# Mutating an antibody Fv against a DUF695 domain-containing protein

The target is a DUF695 domain-containing protein from unclassified Pelagibacteraceae.

Target sequence, possibly one domain of the protein: MNFVGTTTYEGTKKDADELYSMFKDDLAKCTSSFEWAHIREGKMIFIANVTDEEKFYALFEDQRSKDWNAKFNAKDEAWKLEKIM

Starting Fv, numbered sequentially along each chain: VH: DVQLQESGPSLVKPSQTLSLTCSVTGDTSSLDELSWIRKFPGNRLEYMGYVTKDGKTFYNPSLKSRISITRDTSKNQYYLDLNSVTTEDTATYYCANLKNGYWGQGTLVTVSA VL: DIVLTQSPATLSVTPGNSVSLSCRASQSVLFLLHWYQQKSHESPRLLIKYFKFRASGIPSRFRGRGRGTRFRLSINSVETEDFGMYFCQQSKEEPVTFGGGTKLEIK

Computed backbone of the complex, before any changes:
């Protein structure tokens, strides 16, 4: 795993499920592993092994991302991971 | 192997509507949206707005209700209308697909009485 | 709107020397910052996408760095063809915005 990120949003867990559903196939094209979970209503986390960073970054400006983010006032944070164990 | 080309008048009088056409040739399957950008004297770039292939639009709030961007899918043409122009609208106008980095050659439009 | 502030406004350089151009965003744009070159009488040319990825056909002397609010474009061993305007552009939030530009000119 080389990336972790969080998203806060003004919506429900179902809204986050829909976001993942919209991008599931796109994520498969640029990651060898992508796992995500609800932290709570309005916050989710992902951890991924990104194999194509350029394609991965492009998903953040995809029209579907922009629309979802605007609808739910979403704020993203992301970090690169360094494996220590 | 996508080409964008702007066309329209080079001179427009104040208070009139500036109307430009962007003609697209080549493999258009990769164009998810078409944007209009203008460059003022002094090299300042301003993003004006876009239309997507499914017809969704976005307009820069700085242009308010003066701007309209439309598309004719049968002609592979995109249109910019900017109403009620003033001399401050004098600029070089570009159509572009920013995702792929395709830009037209630009067309200079002067707004003068 | 996200304001992109480029510095310096003008940069004079002798061919063969290296330069670094700065772009600062008024709030985080994550990695959604891009660089363009525009020579006189030409359309903008995409140099760098997503802060670090060179566009097709862009020489390796162009290198991008940064993330968040602070970004740099480096040009190692400037060539005479490199003179012109350089703009940063963000795609994190609408409207898309551009920096004010850095003019790279011969010393």
């Amino acid at each position: 795993m080389n990336f972790v990120g969080t998203t806060t949003y003004e919506g429900t867990k179902k809204d986050a499920d829909e976001l993942y559903s919209m991008f599931k196939d796109d994520l498969a094209k640029c990651t060898s592993s992508f796992e995500w979970a609800h932290i709570r209503e309005g916050k989710m986390i992902f951890i991924a092994n990104v194999t194509d960073e350029e394609k991965f970054y492009a998903l953040f400006e995809d029209q579907r991302s922009k629309d979802w983010n605007a609808k739910f006032n979403a704020k993203d944070e992301a970090w690169k991971l360094e494996k220590i164990m | 192997d996508v080409q964008l080309q702007e066309s329209g008048p080079s001179l427009v009088k104040p208070s009139q509507t500036l109307s430009l056409t962007c003609s697209v040739t080549g493999d258009t399957s990769s164009l998810d949206e078409l944007s209009w950008i203008r460059k003022f004297p002094g090299n300042r770039l301003e993003y004006m707005g876009y239309v997507t292939k499914d017809g969704k639009t976005f307009y820069n709030p700085s242009l308010k209700s003066r701007i309209s961007i439309t598309r004719d899918t049968s002609k592979n043409q995109y249109y910019l209308d900017l109403n009620s122009v003033t001399t401050e609208d004098t600029a070089t106008y570009y159509c572009a697909n920013l995702k792929n980095g395709y830009w037209g050659q630009g067309t200079l439009v002067t707004v003068s009485a | 709107d996200i304001v992109l502030t480029q510095s310096p406004a003008t940069l004079s350089v002798t061919p063969g020397n290296s330069v670094s151009l700065s772009c600062r965003a008024s709030q985080s744009v994550l990695f959604l910052l891009h660089w363009y070159q525009q020579k006189s009488h030409e359309s903008p040319r995409l140099l760098i996408k997503y802060f670090k990825f060179r566009a097709s056909g862009i020489p390796s002397r162009f290198r991008g760095r940064g993330r968040g609010t602070r970004f740099r474009l480096s040009i190692n061993s400037v060539e005479t063809e490199d003179f012109g305007m350089y703009f940063c552009q963000q795609s994190k939030e609408e409207p898309v915005t551009f920096g004010g530009g850095t003019k790279l000119e011969i010393k």

Every structure and effect described here is a prediction, and none rests on a binding measurement.

## Heavy-chain E33Q

Heavy-chain E33, in CDR-H1, only grazes target Q63 and K66. Replacing it with glutamine is predicted to stabilize the complex, and this mutant becomes the working design.

Q33 stays in marginal contact with Q63. Elsewhere, light-chain L30 settles against target D76, while light-chain E94 loses its salt bridge to target K66. These shifts do not clearly explain the gain, though shedding a negative charge may help against a surface rich in acidic residues.

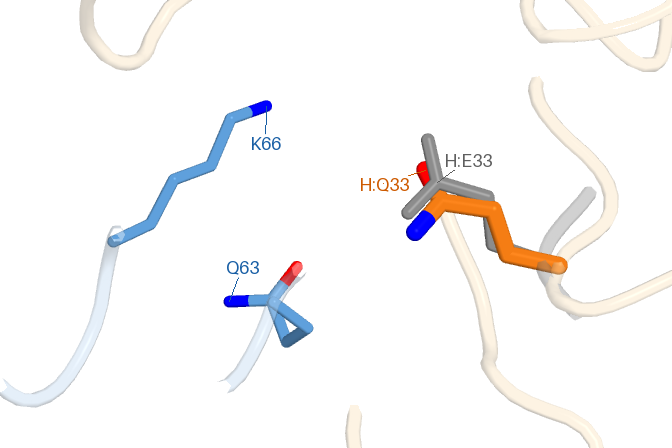
Heavy-chain E33Q near target Q63 and K66, with the old side chain in gray, the new one in orange and target residues in blue. Dashes in these pictures mark polar contacts in a single prediction; the text goes by what most predictions agree on, which may be fewer bonds.

## Light-chain L32F

Light-chain L32, in CDR-L1, lies against the target's helical residues F60 and E61. With phenylalanine here the modelled interface deteriorates, so leucine stays.

F32 reaches the same partners, but its neighbors suffer: light-chain L30, F31 and F51 lose their packing on target D76, F60 and Y57, respectively. The larger, rigid ring probably crowds a space that leucine already fits.

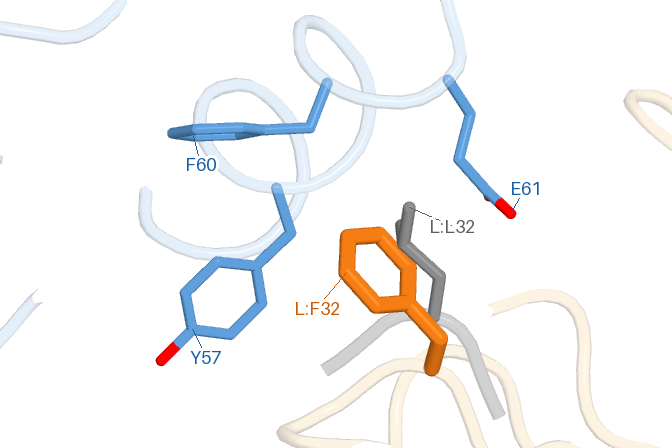
Light-chain L32F with target Y57, F60 and E61.

## Light-chain F31Y

Light-chain F31, also in CDR-L1, rests on the aromatic target residues Y57 and F60. Adding a hydroxyl to make tyrosine has no clear effect in silico and is not adopted.

Y31 keeps Y57 but lets go of F60, and light-chain L32 likewise trades F60 for Y57. Light-chain L30 picks up target E77, and light-chain H34 forms a hydrogen bond to target E61. The gains and losses seem to cancel.

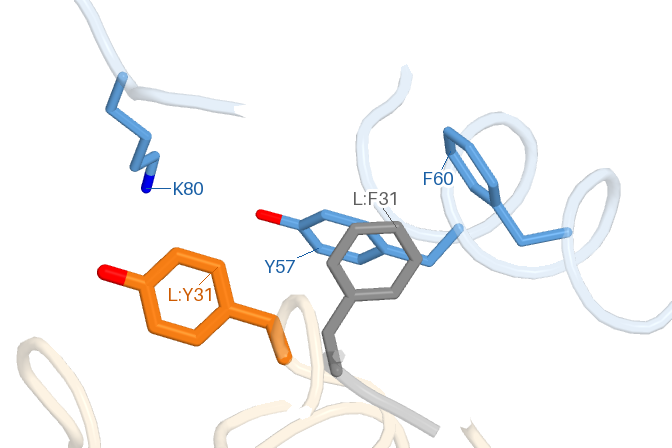
Light-chain F31Y with target Y57, F60 and K80.

## Heavy-chain K56D + light-chain E94S

In the working design, heavy-chain K56 in CDR-H2 has only a glancing contact with target D67, and light-chain E94 in CDR-L3 brushes target Q63 and K66. Mutating them to aspartate and serine is computed to be neutral, and neither change is kept.

D56 has no lasting partner, S94 hardly reaches K66, and light-chain L30 slips off target D76. Both original side chains were probably contributing little, although opposing effects could be hidden within the pair.

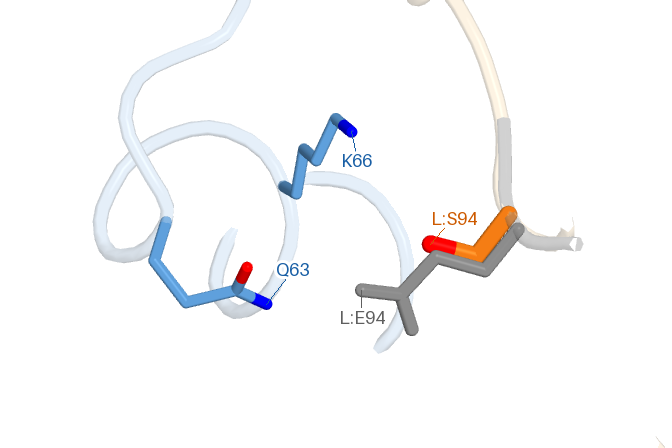
Light-chain E94S with target Q63 and K66.

## Light-chain L30F

Light-chain L30, in CDR-L1, leans on D76 in a target strand. The phenylalanine mutant performs on a par with the working design in silico, and leucine is retained.

F30 also sits against D76. The ring finds no new partner, which may be why its extra bulk brings no benefit.

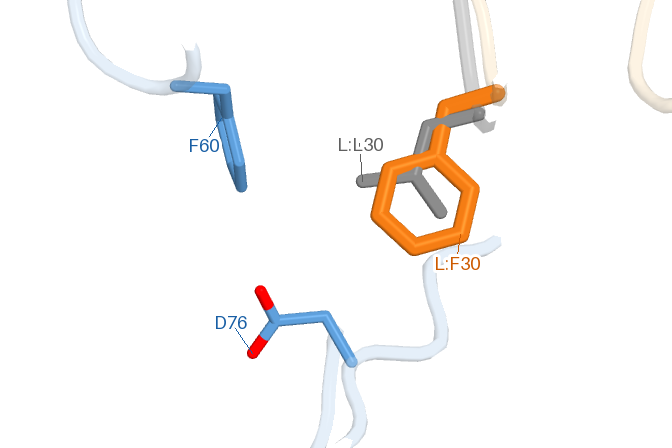
Light-chain L30F with target F60 and D76.

## Light-chain E94D

Light-chain E94 is still only loosely in touch with target Q63 and K66. Shortening it to aspartate is expected to enhance affinity, and the mutation joins the working design.

D94 forms a salt bridge with K66. Light-chain K49, a framework residue, also switches its salt bridge from target E54 to E61, and light-chain S91 now packs against E61. Aspartate has the charge of glutamate with less flexibility, so it plausibly holds its carboxylate in better register with the lysine. The serine tried earlier could offer no such charge pairing.

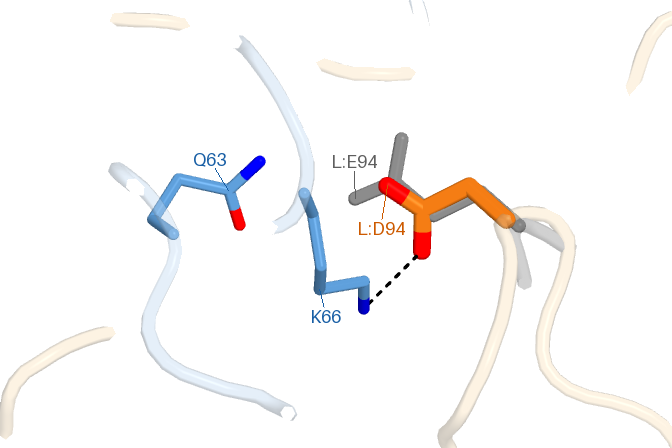
Light-chain E94D with target Q63 and K66.

## Light-chain Y50R + F51Y

In CDR-L2, light-chain Y50 spreads across target E54, Y57, A58 and E61 and hydrogen-bonds to E61, while light-chain F51 contacts Y57. Changing them to arginine and tyrosine is predicted to destabilize the complex severely, and the pair is dropped.

The new contacts look attractive: R50 forms salt bridges with E54 and E61 and lies along Y57, A58 and E61, Y51 keeps Y57, and light-chain H34 hydrogen-bonds to E61. However, light-chain K49 loses its bridge to E61, and light-chain D94 comes near the similarly charged target D67. Arginine may compete with K49 and make a poor substitute for a flat ring, but its effect cannot be separated from that of F51Y.

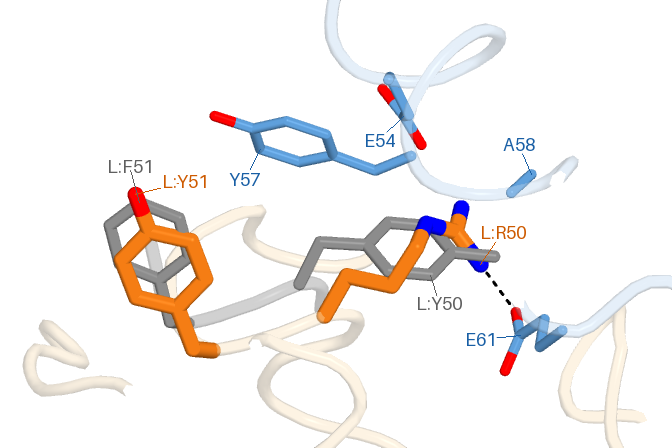
Light-chain Y50R + F51Y with target E54, Y57, A58 and E61.

## Light-chain L30M

Light-chain L30 still rests against target D76. Methionine here leaves predicted affinity essentially unchanged and is not carried forward.

M30 touches target F60 as well as D76, without a detectable payoff. Together with L30F, this suggests that the position accepts hydrophobic side chains of several shapes.

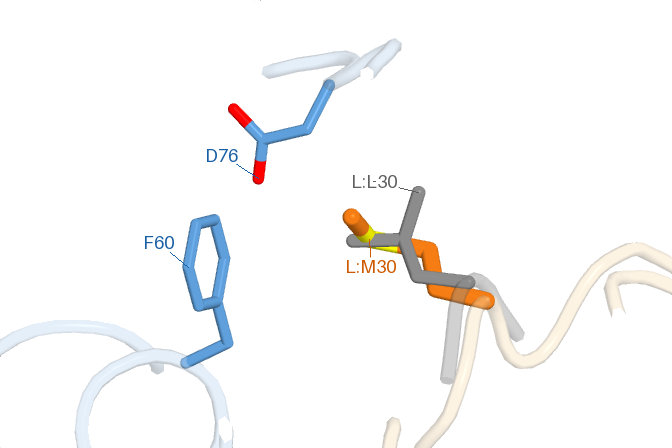
Light-chain L30M with target F60 and D76.

## Heavy-chain Y50N + light-chain E93Q

Heavy-chain Y50, in CDR-H2, makes a hydrogen bond to target Q63, and light-chain E93, in CDR-L3, skims target K66. The mutant carrying asparagine and glutamine at these sites outperforms the working design in silico and takes its place.

N50 loses the hydrogen bond and only brushes Q63, while Q93 remains at the fringe of K66. The gains lie elsewhere: light-chain L30 extends to target F60 and E77, and light-chain K92 packs against target D76. A smaller heavy-chain residue might let the light chain seat more closely, or losing another negative charge might help. Neither mutation is tested alone, so the credit belongs to the pair.

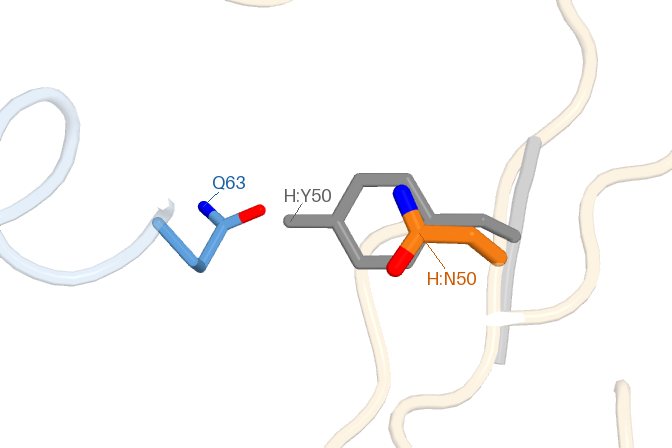
Heavy-chain Y50N with target Q63.

## Light-chain F51P

Light-chain F51 sets its ring against target Y57. Proline in its place is computed to be unfavorable, so phenylalanine remains.

P51 makes no persistent contact with the target. Light-chain L30 also loses target F60 and E77, and light-chain F31 loses F60, although light-chain H34 gains a hydrogen bond to target E61. Proline removes the aromatic surface and restricts the backbone, and either change could unsettle the neighboring CDR-L1.

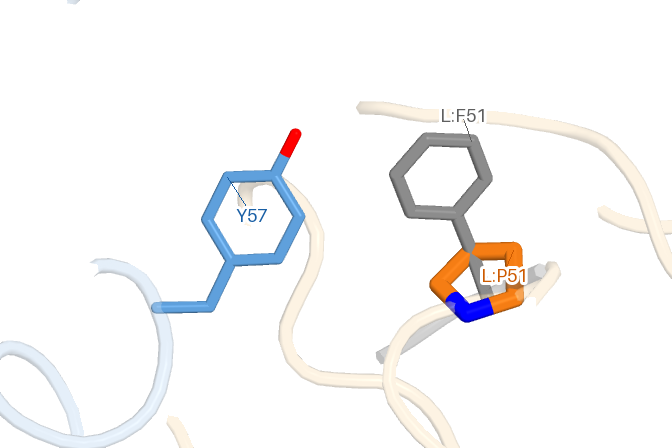
Light-chain F51P with target Y57.

## Light-chain Y50N

Light-chain Y50 covers the helical face formed by target E54, Y57, A58 and E61, with its hydroxyl bonded to E61. Substituting asparagine is expected to reduce affinity, and the working design keeps tyrosine.

N50 retains only Y57. Light-chain L30 comes away from target F60 and E77, and light-chain K92 no longer packs on target D76. The hydrogen bond from light-chain H34 to E61 appears again, evidently without making up the loss. A small polar side chain probably cannot cover enough of the helix.

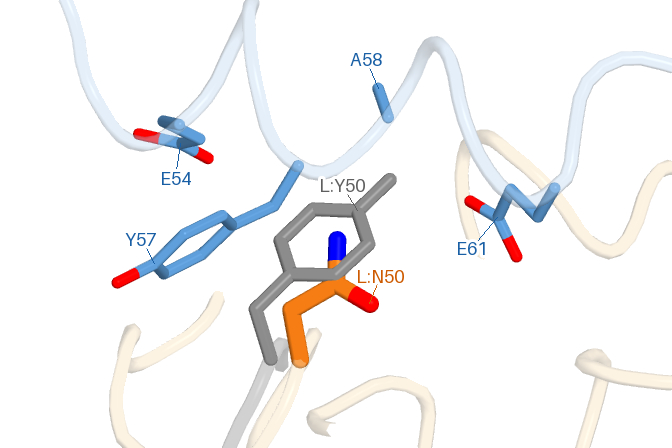
Light-chain Y50N with target E54, Y57, A58 and E61.

## Light-chain L30F + S91L

Light-chain L30 now touches target F60, D76 and E77, while light-chain S91, in CDR-L3, sits against target E61 and hydrogen-bonds to it. With phenylalanine and leucine at these positions, the modelled interface deteriorates sharply, and both are discarded.

F30 holds only D76, and L91 touches E61 with no hydrogen bond. Light-chain K49 swings from E61 back to target E54, and light-chain K92 loses both its packing and a salt bridge with D76. Enclosing a carboxylate without polar partners is costly, which makes S91L the likelier cause. L30F was neutral alone, but in an earlier design where L30 had less to lose, so it may contribute too.

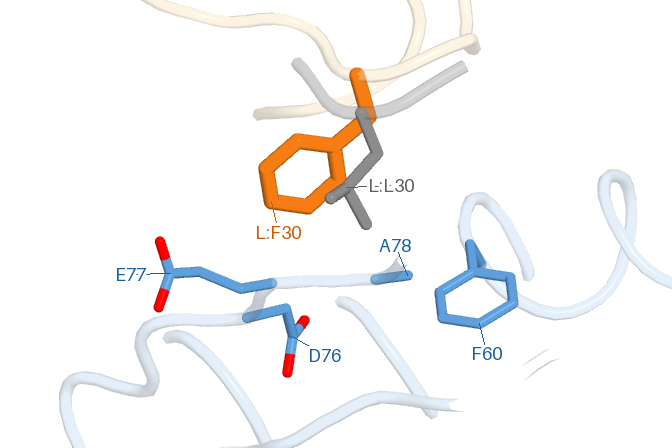
Light-chain L30F with target F60, D76, E77 and A78.

## Light-chain L32I + Y50W

Light-chain L32 contacts target F60 and E61, and light-chain Y50 spans target E54, Y57, A58 and E61. The mutant with isoleucine and tryptophan underperforms in silico and is set aside.

I32 keeps leucine's partners and adds Y57, while W50 preserves tyrosine's contacts, including a hydrogen bond to E61. Light-chain H34 also bonds to E61, but light-chain S91 stops packing against it. The contacts give little explanation for the decline. Either the branching of isoleucine or the bulk of tryptophan could strain the fit.

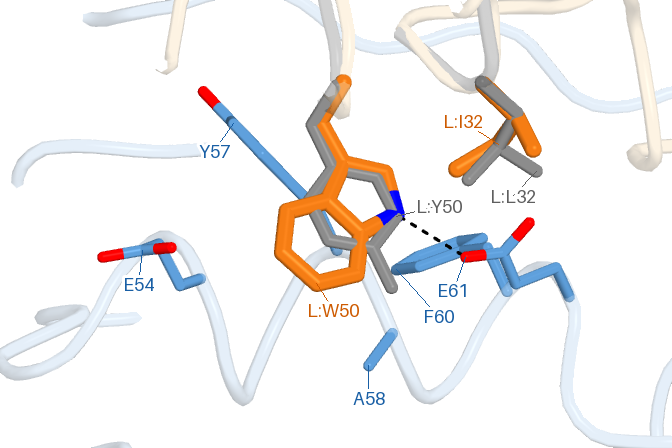
Light-chain L32I + Y50W with target E54, Y57, A58, F60 and E61.

## Heavy-chain G55D

Heavy-chain G55, in CDR-H2, has no stable contact with the target. Aspartate here is computed to make no appreciable difference and is not adopted.

D55 also stays clear of the target, probably too far away for its charge to matter.

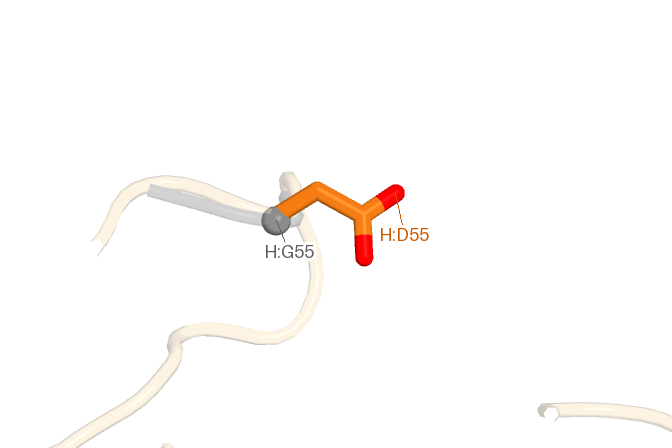
Heavy-chain G55D, with no target residue close enough to be drawn.

## Light-chain Y50F

Light-chain Y50 offers both a ring, lying on target E54, Y57, A58 and E61, and a hydroxyl bonded to E61. Removing the hydroxyl leaves the predicted stability of the complex about the same, and tyrosine stays.

F50 keeps all the ring's packing without the hydrogen bond, while light-chain L30 and K92 stop packing on target E77 and D76, respectively. Compared with the asparagine result, this suggests that the ring matters more than its hydroxyl.

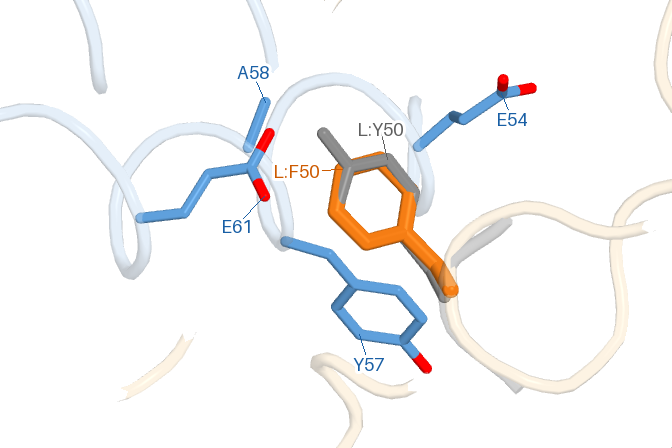
Light-chain Y50F with target E54, Y57, A58 and E61.

## Heavy-chain T28S

Heavy-chain T28, in CDR-H1, does not engage the target. The serine mutant is indistinguishable from the working design in silico, so threonine is kept.

S28 finds no partner either, and a methyl group away from the interface presumably counts for little.

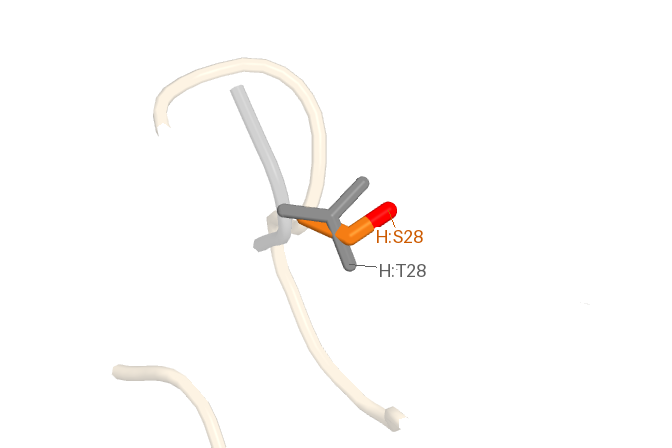
Heavy-chain T28S, with no target residue near enough to show.

## Heavy-chain F58Y

Heavy-chain F58, in CDR-H2, lacks any consistent target contact. Tyrosine is predicted to be neutral here, and the working design is unchanged.

Y58 remains unengaged, its added hydroxyl apparently out of reach of the target.

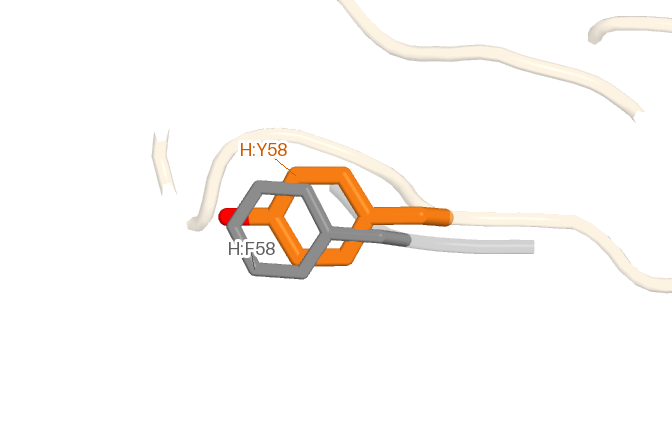
Heavy-chain F58Y, with no target residue within drawing range.

## The resulting design and what the target favors

The best design combines heavy-chain E33Q + Y50N with light-chain E93Q + E94D. It far outperforms the starting Fv in silico, and its interface is predicted with confidence.

Final Fv: VH: DVQLQESGPSLVKPSQTLSLTCSVTGDTSSLDQLSWIRKFPGNRLEYMGNVTKDGKTFYNPSLKSRISITRDTSKNQYYLDLNSVTTEDTATYYCANLKNGYWGQGTLVTVSA VL: DIVLTQSPATLSVTPGNSVSLSCRASQSVLFLLHWYQQKSHESPRLLIKYFKFRASGIPSRFRGRGRGTRFRLSINSVETEDFGMYFCQQSKQDPVTFGGGTKLEIK

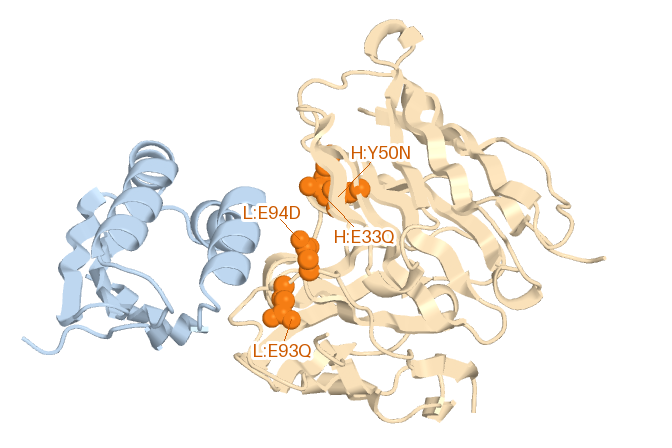
The whole final complex, with the target in pale blue, the binder in pale orange and side chains that differ from the start as orange spheres.

The predictions favor an interface carried by the light chain, with hydrophobic side chains covering the target helix from E53 to E61. Light-chain position 50 suits tyrosine or phenylalanine, supported around target Y57 and F60 by the rings of light-chain F31, F51 and the untested F53. Leucine is the preferred residue at light-chain 32, whereas light-chain 30, which reaches the target strand at D76 and E77, tolerates other hydrophobic residues.

Around this core, the models favor well-placed polar partners. Light-chain S91 and K49 serve target E61, and light-chain K52 and K92 pair with target E53 and D76, although none of these lysines is tested by mutation. A short acidic residue at light-chain 94 suits target K66. Neutral amides are favored at heavy-chain 33 and, as a pair, at heavy-chain 50 and light-chain 93, while the substitutions at heavy-chain 28, 55 and 58 offer nothing.

In the light chain, the predictions argue against phenylalanine at 32, asparagine at 50 and proline at 51, and against the combinations Y50R + F51Y, L30F + S91L and L32I + Y50W. Extra salt bridges or bulk are not expected to pay when they disturb the aromatic packing or the polar contacts around target E61.